Biochemist: Our target is an HPt domain-containing protein from Candidatus Brocadiales, and the binder is a nanobody.

The target sequence is: MKANSNDIANYSEEKAQEENMVFDKNEALEIIEDDEEFLKELAEIFINDAPEQMSEIKEAVYSRNSKDLTSSAHKLKGAVACFGEKAAFKATWKLEIMGRENRLDDVEETYEVLVREAERLVNALREFVRN

The starting nanobody is: QVQLQESGGGLVQAGGSLRLSCAASGSSSFFFLMGWYRQAPGKQRELVAHSFFFGVTKYADSVKGRFTISRDNAKNTVYLQMNSLKPEDTAVYYCNAGTRDPPGRRYDYWGQGTQVTVSS

Predicted starting complex, target first:
């Protein structure tokens, strides 16, 4: 089946909407004075560090260590905040509060949301860096 | 409410150094961004330096190698060490901080500014 101009336009628009759901590129550019090359640099640093940051949170969650959860979630929250008010940020914020208040009964559910949304963010940032 | 207070400005000879400080008060807010802008008379305000997560920093080309931004997160304070100052560095320097705490929107705060004057 051959794509036509309407199909191509719809595909491009849908991809842009999906990226905006996890990464607010326009706001991030505004924050850094429209320096796209620097934003790509920030994105690359986050992509490279994300596995270590997620591992620290995982360890805190499964060991029920509220202090480590607070500090590791706080650190990741700082990194994801640059990329917008999206689900990854909200999950890190919620995890930090759960750690700070030592309310860990449902922490695994919030952690699982963070895992999915952090992966989505990383994928969106990889596409951004490639373009 | 967050309030930003700059200090450390003043008059200095070319080639000299100054250290600016900016303390955030009125909140235990998390700041994902702290930084410095400057505005010379008759000119547009321009970025000097930003400090982001993991110690990542961005500098204006005109100050790179001469200025160093740093943070003390325990004190919610950002610093600007300015070395090898030139007359063209003369400006009012403004502290800037950004947060998303509480969630829902981005909050940008600005200090009142501190004058830096570099004489030849």

Where do they meet?

Structural biologist: On a mostly helical surface. Every structure and binding effect here is computed, not measured. Numbering runs sequentially along each chain, without an antibody scheme.

The binder's F32 in CDR1 and F52, F53 and V56 in CDR2 cover a hydrophobic patch that includes target I31, I32, F38, L42 and C82. Binder K58, R100 and R106 form salt bridges with acidic target residues, and CDR3 also reaches target F89 and W93. Each trial mutates the best design so far, which we call the working design.

Biochemist: Would the nanobody bind better or worse after P103D?

Structural biologist: Better, by prediction, so P103D enters the working design. The CDR3 proline rests on target F89 and W93, whereas the aspartate only grazes target K86 and K90, whose positive charges may suit it. Binder F30 gains contacts with target A81, F89 and W93, perhaps offsetting two hydrogen bonds lost from CDR3.

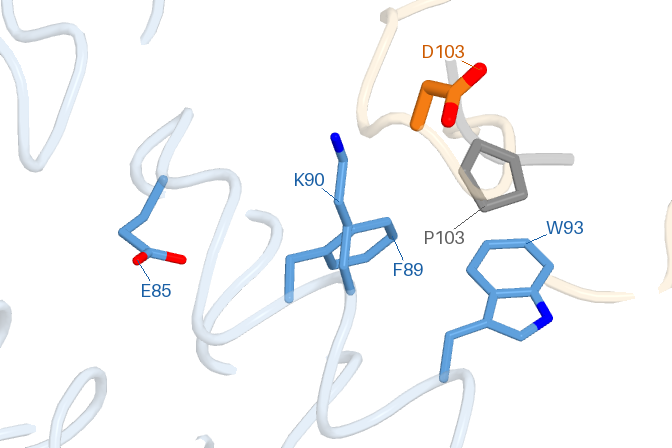
P103D near target E85, F89, K90 and W93, with the old side chain gray, the new one orange and target residues blue. Throughout, dashed lines are the polar contacts of just the one model drawn; the text follows the consensus of the predictions, so the two can differ.

Biochemist: Tell me whether D101Q with R106I leaves binding better or worse.

Structural biologist: Far worse, the model says. Binder position 101 stays marginal. Isoleucine at 106 touches target E27 and I31 but cannot make arginine's salt bridges to E27 and E30, and binder F30 loses its new contacts. Either loss could matter, and the two mutations' effects can't be separated.

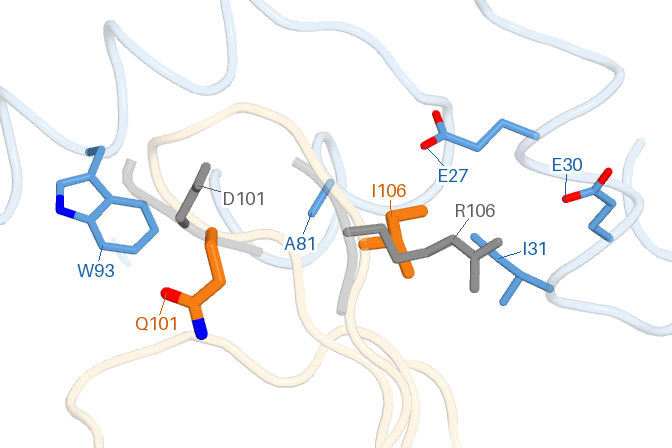
D101Q and R106I with target E27, E30, I31, A81 and W93.

Biochemist: Could F30L with R106P boost affinity?

Structural biologist: No, the pair is predicted to reduce it. Leucine lies against target H74, K77 and G78 but misses A81, F89 and W93, which phenylalanine reaches. Proline touches target E27 while giving up the salt bridges and the I31 contact.

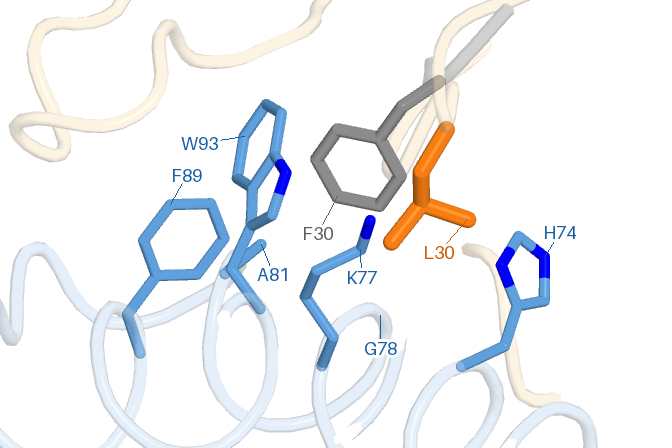
F30L with target H74, K77, G78, A81, F89 and W93.

Biochemist: Would it bind better or worse after F53L?

Structural biologist: Neither, predicted binding is similar, so F53 stays. In the working design this ring meets target K75 and G78, while leucine keeps only G78. That suggests the ring adds little here.

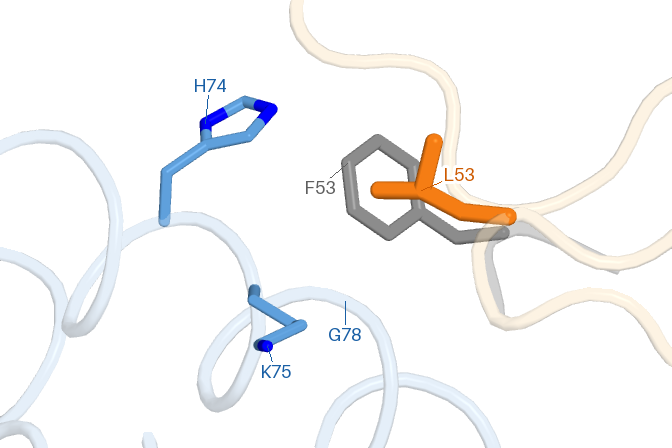
F53L beside target H74, K75 and G78.

Biochemist: Tell me how V56I with T57E compares with the working design.

Structural biologist: Modelled binding looks about equal, and neither is kept. Isoleucine covers the same hydrophobic target residues as valine, F38, L42 and I45, and binder position 57 only skims F38 either way. Binder F52 loses contact with target L42 at no evident net cost.

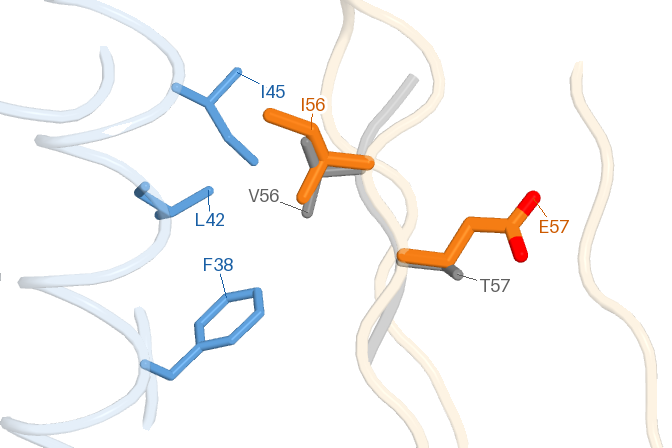
V56I and T57E with target F38, L42 and I45.

Biochemist: Could F30I with F53L strengthen binding?

Structural biologist: No, it is expected to weaken. Isoleucine at 30 reaches only target H74 and K77, and leucine at 53 again loses target K75. Since F53L alone changes little, F30I is the likelier cause, perhaps because a short, branched side chain fits this surface poorly.

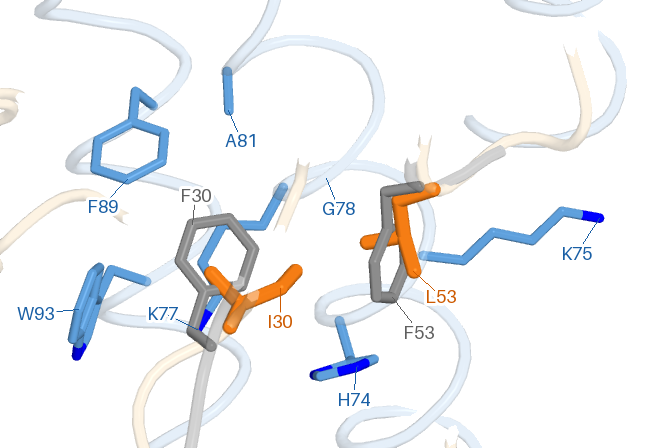
F30I and F53L with target H74, K75, K77, F89 and W93.

Biochemist: Would binding be better or worse after R106N alone?

Structural biologist: Worse, according to the prediction. Asparagine scarcely reaches target E27, losing both the salt bridges and the contact with target I31. Binder F30 also slips off target W93. A short polar residue seems to replace neither arginine's charge nor its nonpolar stem.

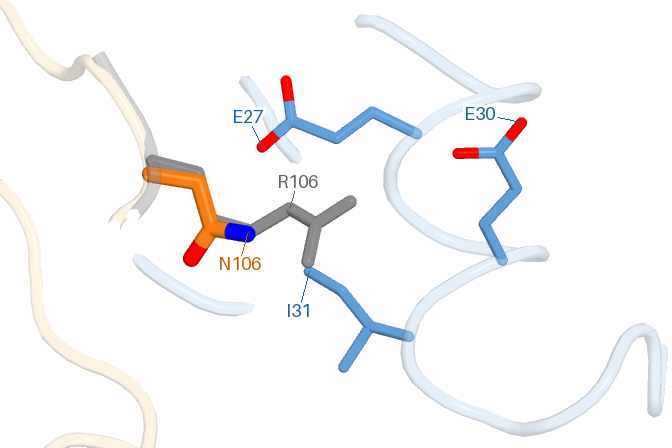
R106N beside target E27, E30 and I31.

Biochemist: Tell me whether R100Q with P102K leaves binding better or worse.

Structural biologist: Far worse in the model. Binder R100 pairs with target E27 and hydrogen-bonds to the backbone of target A81. Glutamine loses both, bonding to the target's E85 backbone instead, and binder R106 loses its salt bridges too. Lysine at 102 keeps proline's contact with target W93, so I suspect R100Q, though this trial doesn't isolate it.

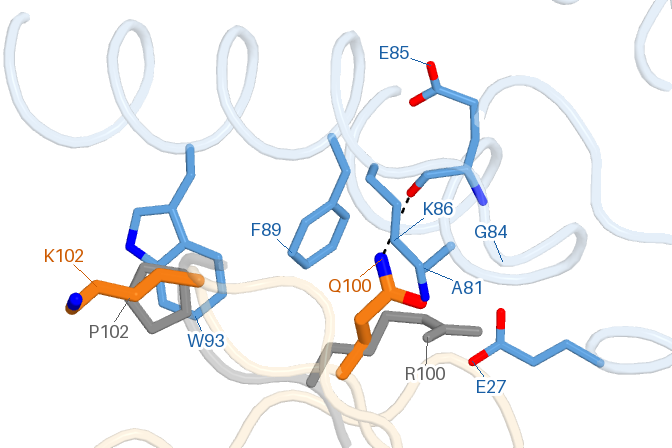
R100Q and P102K with target E27, A81, E85, F89 and W93.

Biochemist: Could F30W with G98Q boost affinity?

Structural biologist: Yes, a gain is predicted, and both join P103D in the working design. Tryptophan keeps target K77, A81, F89 and W93 and trades G78 for H74. Glutamine at 98 brushes target I31, where glycine has no steady contact, and binder framework residue L47 now meets target E33. The broader ring may help, but the credit belongs to the pair.

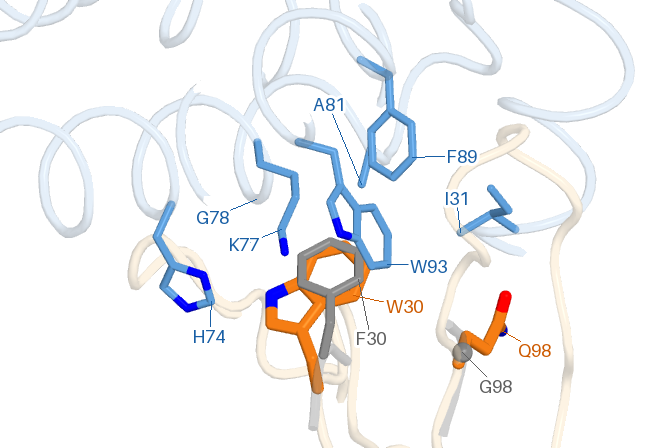
F30W and G98Q with target I31, H74, K77, A81, F89 and W93.

Biochemist: Would it bind better or worse after W30Q?

Structural biologist: Neither, computed binding is similar, and W30 stays. Glutamine gives up target A81, F89 and W93 but keeps H74 and K77, hydrogen-bonding to the histidine's side chain and backbone. Those bonds may compensate for the lost aromatic surface.

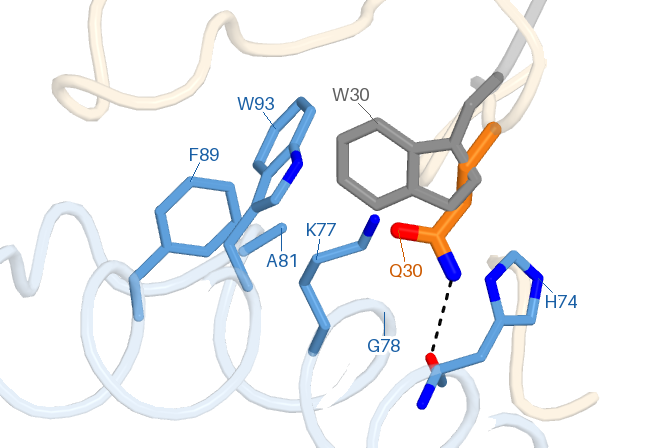
W30Q with target H74, K77, G78, A81, F89 and W93.

Biochemist: Tell me whether F53Y with P102G helps or hurts.

Structural biologist: Neither; predicted binding looks about equal, so the working design is unchanged. Binder F53 now sits against target H74, and tyrosine adds a hydrogen bond there. Glycine loses most of proline's contact with target W93, which binder W30 also leaves. The gain and losses may cancel.

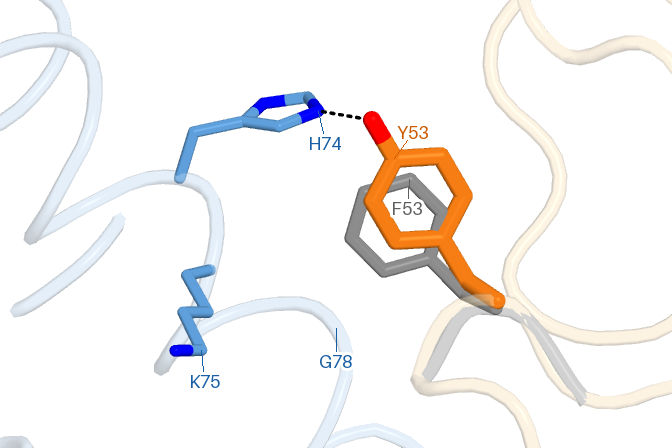
F53Y beside target H74, K75 and G78.

Biochemist: Could P102I tighten binding?

Structural biologist: No, it is expected to stay level, and P102 remains. Isoleucine lies against target W93 as proline does, so either nonpolar side chain seems to serve. Binder D103 gains a salt bridge to target K90 without a clear benefit.

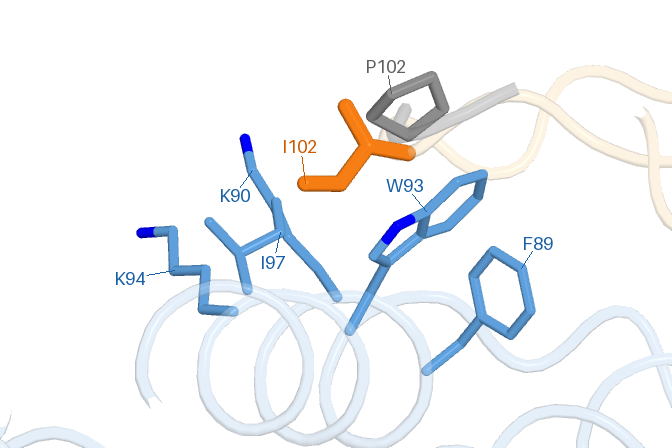
P102I with target F89, K90, W93, K94 and I97.

Biochemist: Would the nanobody do better or worse with L33M?

Structural biologist: Neither, the prediction is much the same, so L33 stays. This CDR1 leucine hardly reaches target I31, and methionine makes no lasting contact, so there seems to be little at stake.

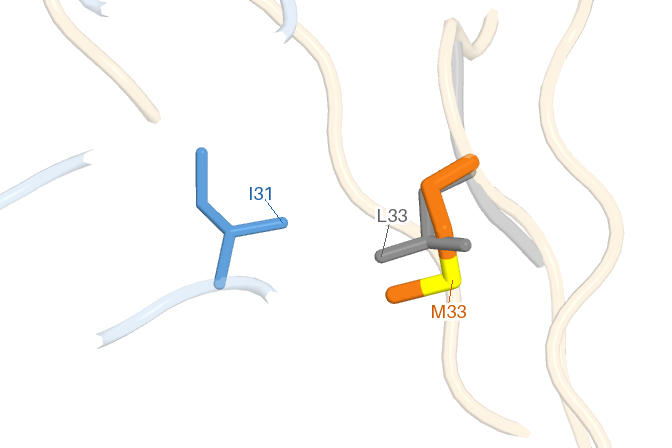
L33M near target I31.

Biochemist: Tell me where F52R with R106N leaves binding.

Structural biologist: Far worse by prediction, and the model cannot place this variant reliably, so its contacts are unknown. In the working design, binder F52 nestles among target I32, F38, L42 and C82, where burying a charge would probably be costly. R106N is unfavorable alone in the earlier trial, so both may contribute.

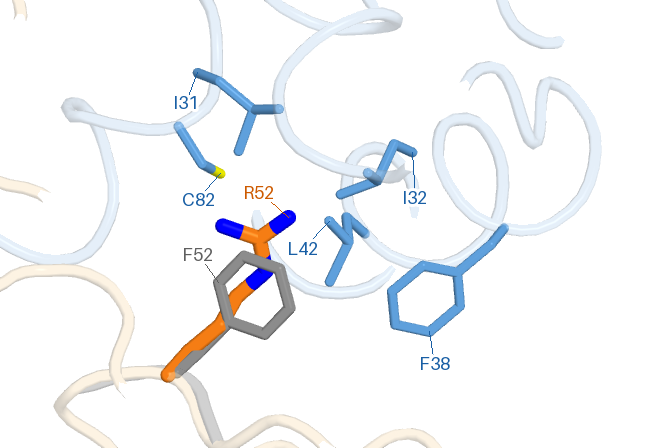
F52R, laid onto the working design's pose, with target I31, I32, F38, L42 and C82.

Biochemist: Could F53E with R106L boost affinity?

Structural biologist: Yes, predicted binding improves, and both enter the working design. Glutamate keeps the contact with target H74 and adds a hydrogen bond to it. Leucine loses the salt bridges to target E27 and E30 but still lies against E27 and I31. Those bridges therefore appear dispensable in this setting, though I can't say which mutation drives the gain.

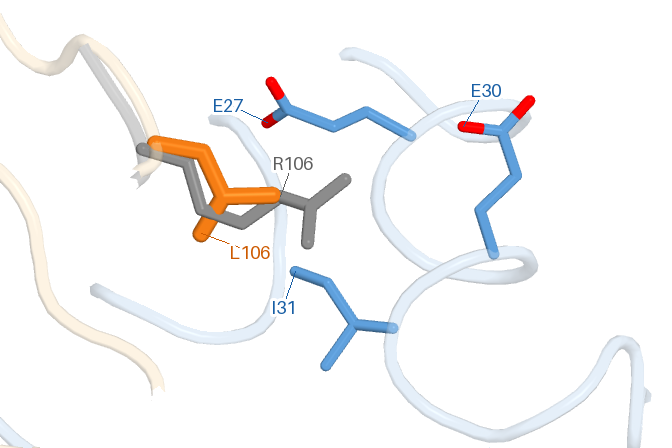
R106L beside target E27, E30 and I31.

Biochemist: Would it bind better or worse after W30F with V56D?

Structural biologist: Worse, the model suggests, so neither is kept. Phenylalanine retains all of tryptophan's target partners and adds G78. Aspartate at 56 loses target F38 and puts a charge beside target L42, while binder F54 shifts from target L42, G78 and A79 to H74 and K75. A charge on the hydrophobic patch is the likelier problem, though it isn't tested alone.

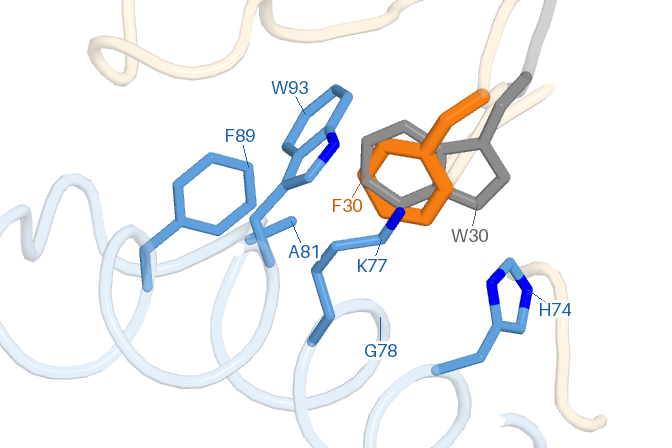
W30F with target H74, K77, G78, A81, F89 and W93.

Biochemist: Which design comes out best overall?

Structural biologist: The one carrying F30W, F53E, G98Q, P103D and R106L. It is predicted to bind far better than the start, with a confidently modelled interface.

Its sequence is: QVQLQESGGGLVQAGGSLRLSCAASGSSSWFFLMGWYRQAPGKQRELVAHSFEFGVTKYADSVKGRFTISRDNAKNTVYLQMNSLKPEDTAVYYCNAQTRDPDGRLYDYWGQGTQVTVSS

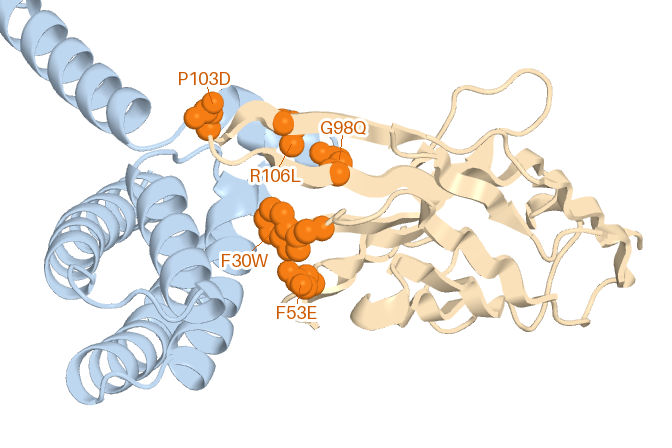
The whole final complex, with the target pale blue, the binder pale orange and side chains that differ from the start as orange spheres.

Biochemist: So what does this target want from a binder?

Structural biologist: The predictions favor a hydrophobic center, with binder F32, F52, F54 and V56 covering the patch around target I31, I32, F38, L42 and C82. Around it, binder R100 holds target E27 and the A81 backbone, binder K58 pairs with target D35, and binder Y37 hydrogen-bonds to target E33. Positions 32, 37, 54 and 58 are never varied, so their roles rest on modelled contacts alone.

At binder position 30, the predictions favor an aromatic ring reaching target F89 and W93, or a glutamine bonding to target H74. Aspartate is preferred to proline at 103, and 53 accepts several chemistries. Position 106 does well with arginine, or with leucine alongside E53. Both touch target I31, but so does isoleucine in a pair that fares badly, so that contact is no guarantee.

They argue against asparagine at 106 and, less certainly because the evidence comes from paired mutations, against leucine or isoleucine at 30, replacing R100, or putting a charge at 52 or 56.